User: What surface of the target does this binder cover? The target is a lysozyme inhibitor LprI-like N-terminal domain-containing protein from Sphingomonadaceae, and the binder is an 84-residue minibinder.

Target: MRNIAVIGGLAATILAFSGAPRLTATSDAAGLPQARNASCDDPKTAFDNVYCERKVYMQADTDLNAAYKKLRTLLKVADRATLLQSQRTWIRQRDSRCGLTEGDSIKINLVCAKDMTIERTNWLNDRSRECTSSGCRSSKLDE

Starting binder: QKKPPASTVKKGEEMAKLLKEEVKKTKLPKKVRKELNKAAESLKAAAKKPPSELKKAQFFIKALKKNKKAAKILDDTYDKVENQ

The two are predicted to dock like this:
């Protein structure tokens, strides 16, 4: 689940985005080299669109994992186990709905996976916001 | 908008060629090499599709999610193709 290898540039990247929700656009809005690719700002071919959708999906997956990690740190131990199981179930659902097995590999419908991943990230962030305001709602963590 | 431009098909072919060359030069696990080659073929195949079928496009990304070096190689190769 964690290829936060992006964390490899973590300290510098995090500082560039320090407390800057929505990127603050301290530099280029995405702040990442791939986000400054002109082909993804205005894709003109099917080739560019597929490449750019891949980048968007991978960023969405990274954001999902960050949102999960944040929520996990706010939860008591018993609730962490519930969240983990819920997340594993959701991942299987995403793979089933958006994936197609081809030999020993899985093709992924990028739009399907991106949309599901963004929706789940929003759900995780809602749970975190509850934890930091009115209190964690353990009964919501299983879905 | 029914047929892809010939230049788009050539970009897909060049992308696949350059990616394979970079994979040969880079120390990567065998499984990751295989997945990068599959990703290159997916992009090449997408270059042959009409723009109206964009949402049906698919991409092999499982190994890329687990290997930051492989994802960087793909991105750098794409940038080389787009800057030429």
């Amino acid at each position: 689940m964690r290829n936060i290898a992006v964390i490899g540039g973590l300290a510098a990247t995090i500082l560039a985005f320090s407390g800057a929700p929505r990127l603050t656009a301290t530099s280029d809005a995405a702040g990442l080299p791939q986000a400054r690719n002109a082909s993804c700002d205005d894709p003109k071919t099917a080739f560019d669109n597929v490449y750019c959708e891949r980048k968007v999906y991978m960023q969405a997956d990274t954001d999902l994992n960050a949102a999960y990690k944040k929520l996990r740190t706010l939860l008591k131990v018993a609730d962490r186990a519930t969240l983990l199981q819920s997340q594993r179930t959701w991942i299987r659902q995403r793979d089933s709905r958006c994936g197609l097995t081809e030999g020993d590999s899985i093709k992924i419908n990028l739009v399907c996976a991106k949309d599901m991943t963004i929706e789940r990230t929003n759900w995780l962030n809602d749970r975190s916001r509850e934890c930091t305001s009115s209190g964690c709602r353990s009964s919501k963590l299983d879905e | 908008q029914k047929k892809p431009p010939a230049s788009t098909v050539k970009k897909g072919e060049e992308m696949a060629k350059l990616l394979k060359e970079e994979v040969k030069k880079t120390k990567l696990p065998k499984k990751v090499r295989k997945e990068l080659n599959k990703a290159a073929e997916s992009l090449k195949a997408a270059a042959k599709k009409p723009p109206s079928e964009l949402k049906k496009a698919q991409f092999f990304i499982k190994a890329l999610k687990k290997n930051k070096k492989a994802a960087k190689i793909l991105d750098d190769t794409y940038d080389k193709v787009e800057n030429q």

Reply: It covers a helical face bearing the target's Phe47, Val50, Tyr51 and Arg54, and the neighbouring strand from Ser105 to Asn109. Binder helices lie against the face, while a short binder strand pairs with the target's. All structures here are computed, and every statement about binding is a prediction from a modelled interface, not a measurement.

User: In the first trial, does glutamine in place of the binder's Asp75 retain, exceed or fall short of the starting design's binding?

Reply: It is predicted to retain it. Asp75, in helix 4, hydrogen-bonds to the target's Tyr51 and forms a salt bridge with Arg54. Glutamine keeps only a hydrogen bond to Arg54, but the binder's Asp79 picks up Tyr51, which may compensate. The starting design remains the best design so far.

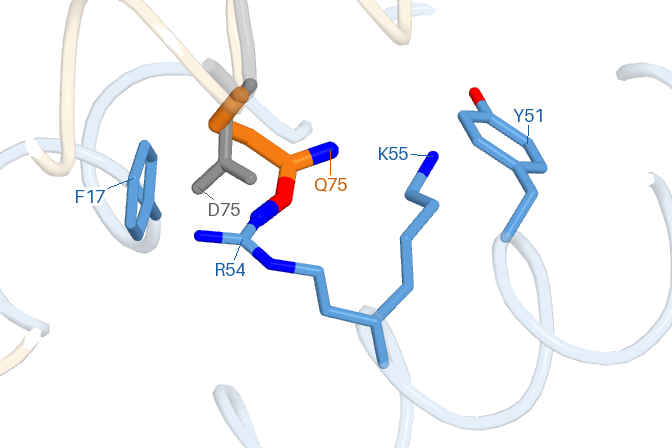
Glutamine in place of Asp75 near the target's Tyr51, Arg54 and Lys55, with the old side chain gray, the new one orange and target residues blue. The close-ups each come from a single predicted structure, whose polar contacts are dashed; some don't hold up in repeat predictions, and the text doesn't count them.

User: Are glutamine in place of Lys68 and asparagine in place of Tyr78, together, likely to hurt the interaction?

Reply: Yes, they likely hurt it, and the model cannot place this binder with confidence. Both positions are in helix 4. Lys68 has no consistent contact, whereas Tyr78 rests against the target's Asn37, Phe47 and Tyr51 and hydrogen-bonds to Asp48. Losing the ring is a plausible cause, though this trial cannot separate the mutations. Neither is kept.

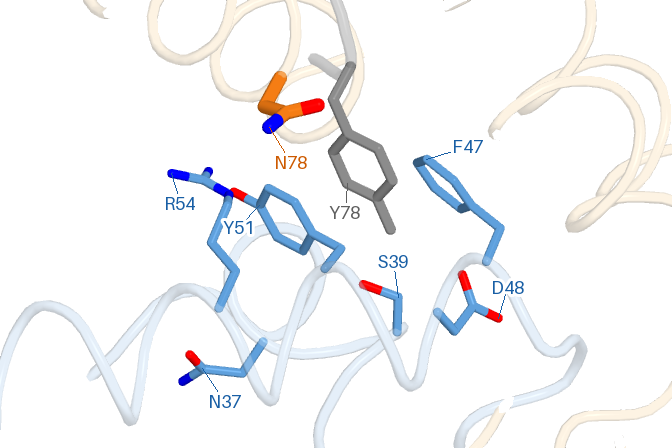
Asparagine in place of Tyr78, with the target's Asn37, Phe47, Asp48 and Tyr51.

User: How does glutamine in place of Leu54, with serine in place of Ala71, change affinity?

Reply: It probably raises it. Leu54, in helix 3, lies against the target's Asn49 and Val50. The binder shifts, and glutamine lies on the target's Thr45 and Ala46, hydrogen-bonding to the Ala46 backbone and, through its own backbone, to Asn49. The binder's Gln58 also gains backbone pairing with the target's Leu110. Position 71, in helix 4, only grazes the target either way. Credit belongs to the pair, and both mutations carry forward.

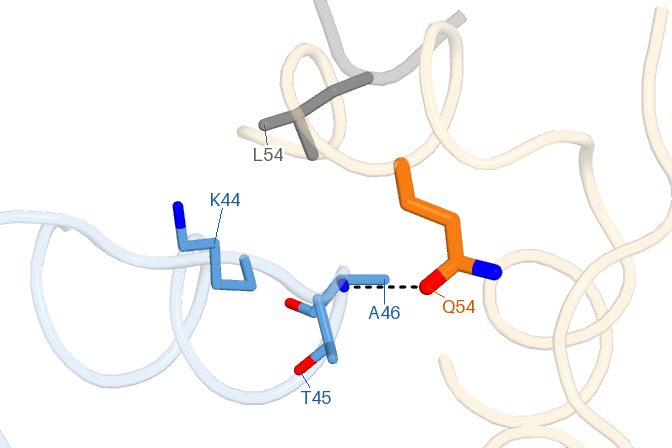
Glutamine in place of Leu54, with the target's Lys44, Thr45 and Ala46.

User: Is isoleucine in place of Pro51 a gain-of-affinity mutation?

Reply: No, it reduces predicted affinity and is dropped. Pro51, in helix 3, has no lasting contact, and isoleucine merely brushes the target's Lys44. The binder shifts, separating its Leu43 from the target's Val50 and its Lys65 from the target's Asp61. Proline's rigidity may help position this helix.

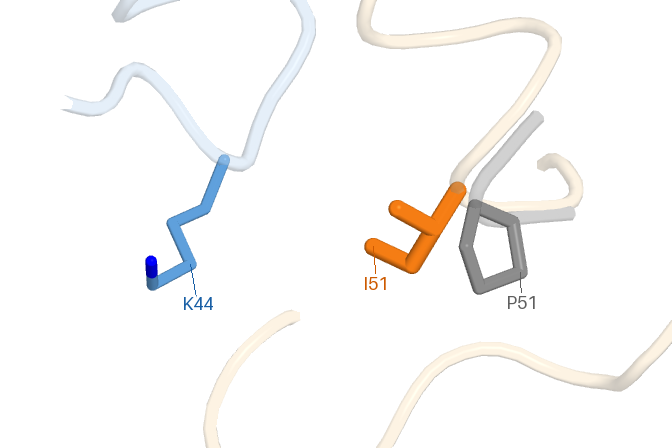
Isoleucine in place of Pro51, beside the target's Lys44.

User: Does proline in place of Ile61 retain, exceed or fall short of the binding of the best design so far?

Reply: It is predicted to exceed it, and it is kept. In the current arrangement, either residue at this strand position only skims the target's Ile106 and Lys107. The binder's Lys31 gains a hydrogen bond to the backbone of the target's Asp104. Proline may hold the end of the strand in a useful shape, but its own contacts do not explain the gain.

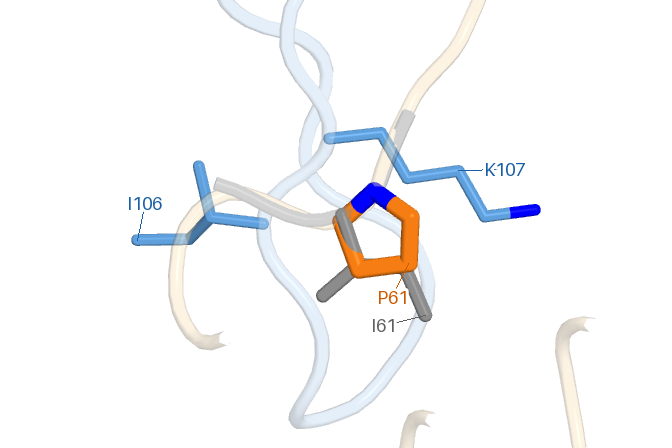
Proline in place of Ile61, with the target's Ile106 and Lys107.

User: Is leucine in place of Gln58 likely to hurt the interaction?

Reply: Yes, it likely does, so glutamine stays. Gln58, in the loop before the binder's strand, lies along the target's Asn109 and Val111. Leucine preserves the backbone pairing with the target's Leu110 but turns toward Asn49 and Val50. The binder's Glu35 also loses its hydrogen bond to the target's Ser105. A polar side chain seems better suited to lying beside Asn109.

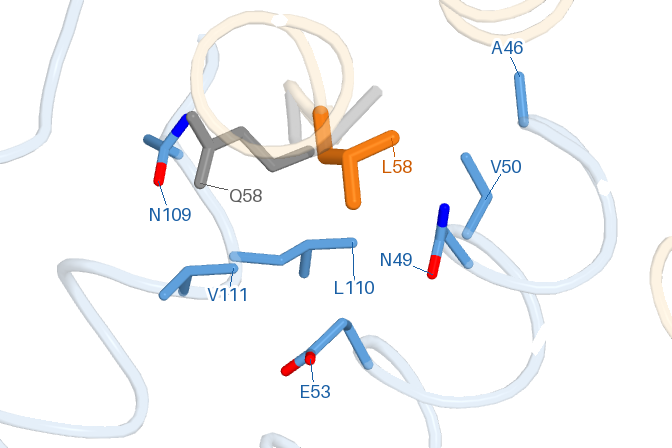
Leucine in place of Gln58, with the target's Asn49, Val50, Asn109, Leu110 and Val111.

User: How does tyrosine in place of Lys34 change affinity?

Reply: It probably leaves it unchanged. Lys34, in helix 2, forms a salt bridge with the target's Asp104. Tyrosine hydrogen-bonds to the same aspartate and rests against it, apparently an even trade. Lysine stays.

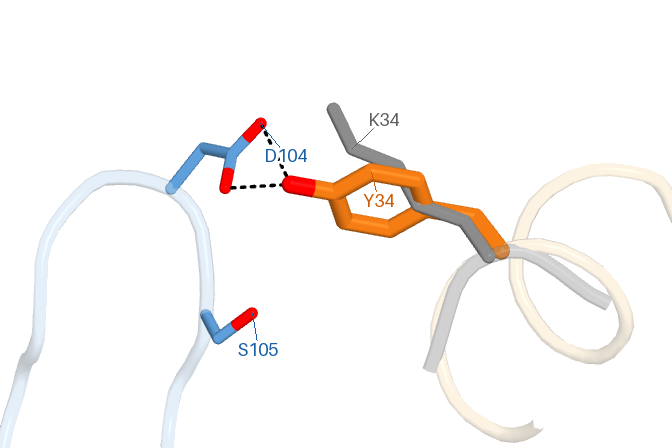
Tyrosine in place of Lys34, with the target's Asp104 and Ser105.

User: Is glutamine in place of Glu82 a gain-of-affinity mutation?

Reply: No, predicted affinity falls sharply, and the mutation is discarded. Glu82, in helix 4, sits near the target's Asp48, and glutamine replaces that like-charge pairing with a hydrogen bond. The local chemistry therefore does not explain the drop. Elsewhere, some hydrogen bonds form while others vanish, including those from the binder's Lys31, Gln54 and Lys55 to the target's Asp104, Ala46 and Asn49, respectively.

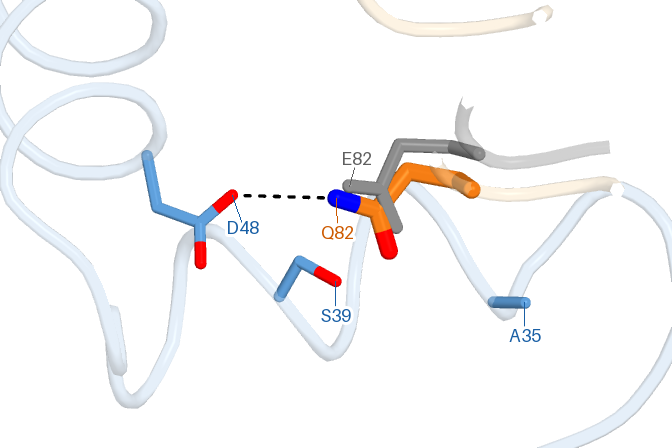
Glutamine in place of Glu82, with the target's Ser39 and Asp48.

User: Does aspartate in place of Glu35 retain, exceed or fall short of the binding of the best design so far?

Reply: It falls short in the prediction, so glutamate stays. Glu35, in helix 2, hydrogen-bonds to the target's Ser105. Aspartate has the same charge but holds no contact, probably because it is a carbon shorter. The binder's Lys38 loses Ser105 too, and new bonds from binder residues 64 to 66 apparently do not compensate.

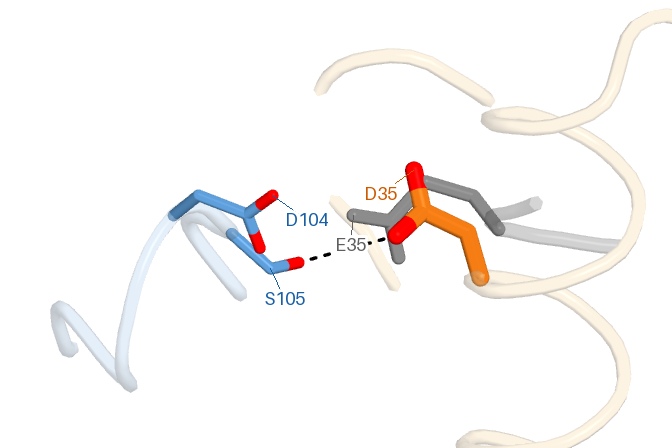
Aspartate in place of Glu35, with the target's Asp104 and Ser105.

User: Is phenylalanine in place of Tyr78 likely to hurt the interaction?

Reply: Yes, it is expected to weaken it. Phenylalanine still sits against the target's Phe47 and Tyr51, but gives up tyrosine's hydrogen bonds to Ser39 and Asp48. This suggests the site wants a hydroxyl as well as a ring. Tyrosine stays.

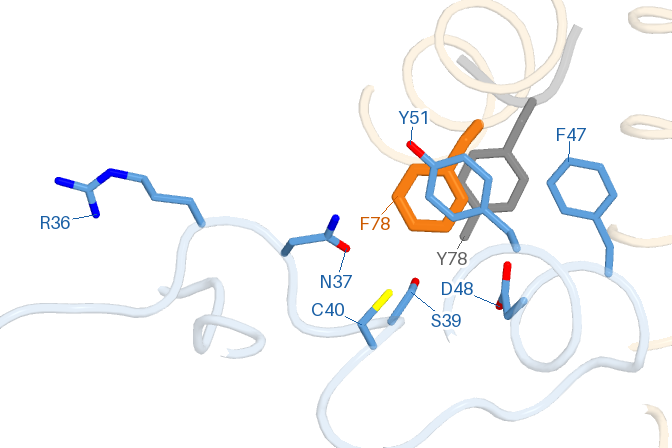
Phenylalanine in place of Tyr78, with the target's Ser39, Phe47, Asp48 and Tyr51.

User: How does glutamate in place of Lys11, with glycine in place of Lys56, change affinity?

Reply: It probably lowers it, and neither is kept. Position 11, in helix 1, grazes the target's Phe47 either way, while glycine in helix 3 loses lysine's faint contact with the target's Asn49. These small changes explain little. Glycine could loosen the helix, or glutamate could be unwelcome near the target's Asp48, but neither mutation is tested alone.

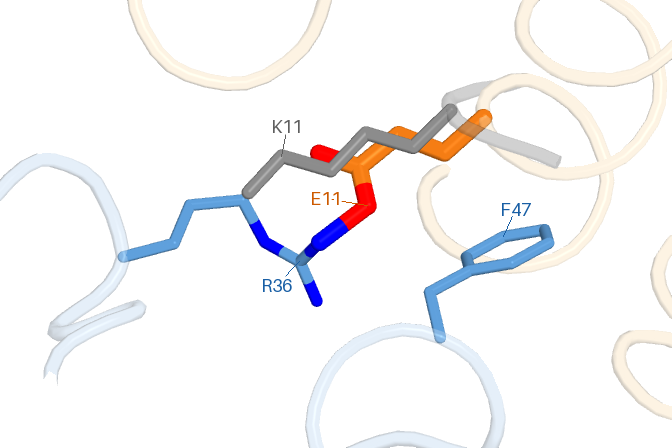
Glutamate in place of Lys11, with the target's Arg36 and Phe47.

User: Is leucine in place of Lys65 a gain-of-affinity mutation?

Reply: Yes, predicted affinity improves, and leucine carries forward. Lys65, in the loop after the strand, contacts and hydrogen-bonds to the target's Tyr57 and forms a salt bridge with Asp61, but lies near the positively charged Arg94. Leucine nestles against the target's Arg54 and Tyr57, and the binder's Phe60 gains contact with the target's Val50. Nonpolar packing and relief from repulsion seem to outweigh the lost polar bonds.

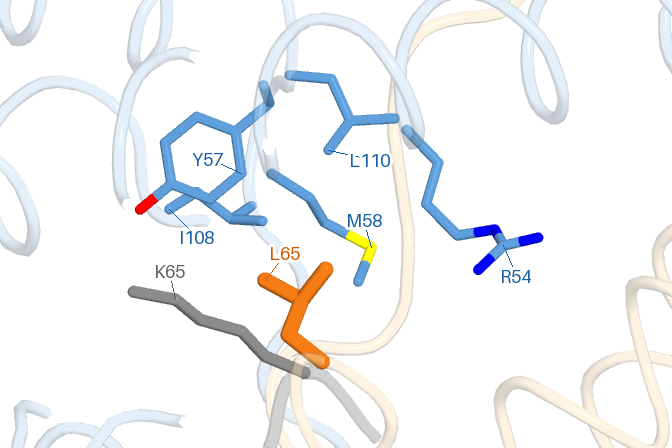
Leucine in place of Lys65, with the target's Arg54, Tyr57 and Met58.

User: Does methionine in place of Leu36 retain, exceed or fall short of the binding of the best design so far?

Reply: It is predicted to retain it. Neither side chain at this helix 2 position engages the target, so exchanging similar hydrophobic residues plausibly matters little. Leucine stays.

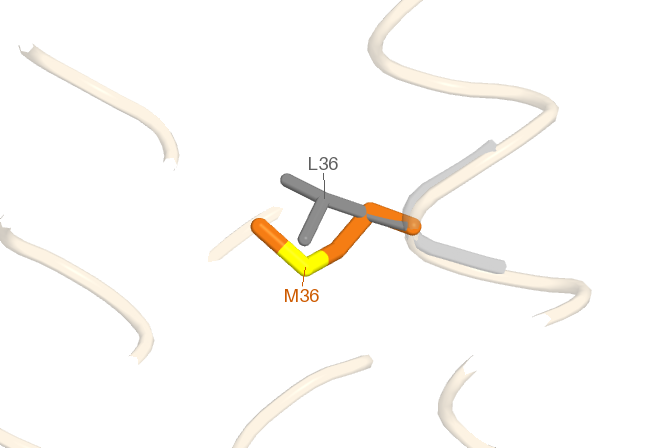
Methionine in place of Leu36, with no target residue near enough to draw.

User: Is serine in place of Gln54 likely to hurt the interaction?

Reply: Yes, it likely hurts it. Serine still touches the target's Thr45 and keeps the backbone hydrogen bond to Asn49, but loses both the packing and the hydrogen bond at Ala46. Polarity alone appears insufficient without glutamine's reach, so Gln54 stays.

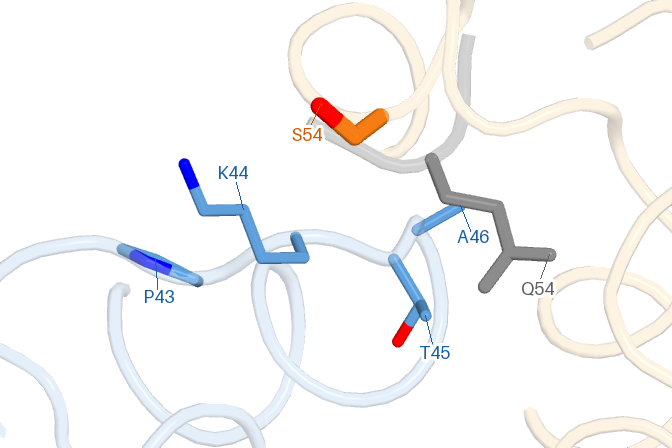
Serine in place of Gln54, with the target's Lys44, Thr45 and Ala46.

User: How does isoleucine in place of Pro51, combined with leucine in place of Gln58, change affinity?

Reply: It probably lowers it, as each mutation does alone on an earlier design. Isoleucine again just brushes the target's Lys44. Leucine abandons the target's Asn109 and Val111 for Asn49 and Glu53, losing glutamine's hydrogen bond to Asn109. The binder shifts, and its Asp79 loses a salt bridge with the target's Arg36. The pair is dropped.

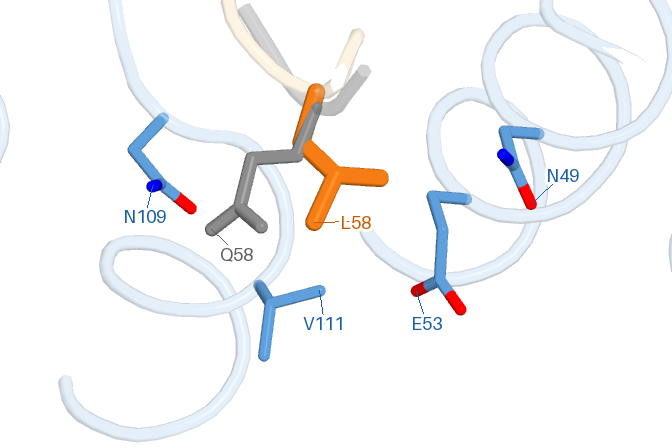
Leucine in place of Gln58, with the target's Asn49, Glu53, Asn109 and Val111.

User: Is serine in place of Pro29 a gain-of-affinity mutation?

Reply: No, predicted affinity is about the same. Neither residue in this loop makes a stable contact with the target. The binder shifts, its Tyr78 losing the target's Asp48 while its Asp75 gains a hydrogen bond to the target's Tyr51, changes that may offset each other. Proline stays.

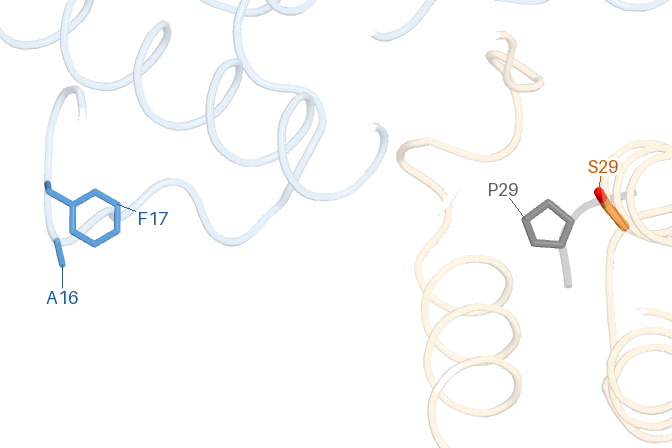
Serine in place of Pro29, with the target's Ala16 and Phe17.

User: Does leucine in place of Lys66 retain, exceed or fall short of the binding of the best design so far?

Reply: It is predicted to fall short, so lysine stays. This loop lysine has no regular partner on the target, and leucine only skims the target's Met58, yet the binder docks differently. The local contacts do not explain why.

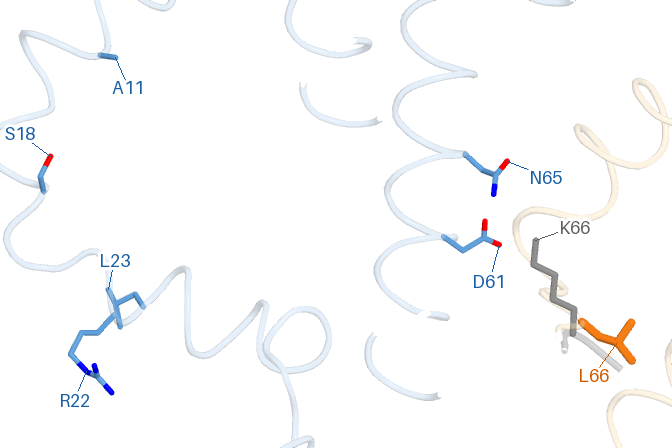
Leucine in place of Lys66, with the target's Arg22, Leu23, Asp61 and Asn65.

User: Which design is best overall?

Reply: The best has glutamine in place of Leu54, proline in place of Ile61, leucine in place of Lys65 and serine in place of Ala71. It is predicted to bind far better than the starting design, with a confidently modelled interface.

Final binder: QKKPPASTVKKGEEMAKLLKEEVKKTKLPKKVRKELNKAAESLKAAAKKPPSEQKKAQFFPKALLKNKKASKILDDTYDKVENQ

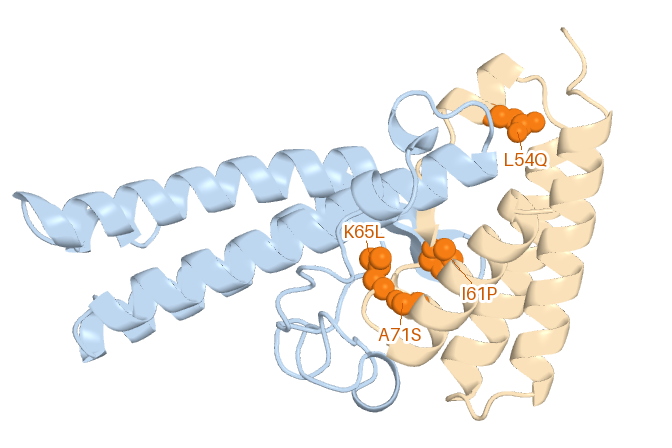
The whole final complex, with the target pale blue, the binder pale orange and side chains that differ from the start as orange spheres.

User: What does this target want from a binder?

Reply: The predictions favor a nonpolar centre with well-placed polar groups around it. The binder's Met15, Leu43 and Ala47 cover the target's Phe47, while its Phe60 and Leu65 cover the patch formed by the target's Val50, Arg54 and Tyr57. Binder residues 58, 60 and 62 pair backbones with the target's Leu110, Ile108 and Ile106, and proline is favored at binder position 61.

Around that centre, they favor tyrosine at 78, offering a ring to the target's Phe47 and Tyr51 and a hydroxyl to Asp48. Glutamine suits 54, reaching the backbone of the target's Ala46, and 58, beside the target's Asn109. Glutamate at 35 has the length to reach the target's Ser105. There is more latitude at binder positions 29, 34, 36 and 75, where the replacements tried are neutral.

The predictions argue against shortening side chains at 35 or 54, removing the hydroxyl at 78, and placing isoleucine at 51 or leucine at 58 or 66. Above all, they favor keeping Glu82 over glutamine, despite its apparently awkward charge.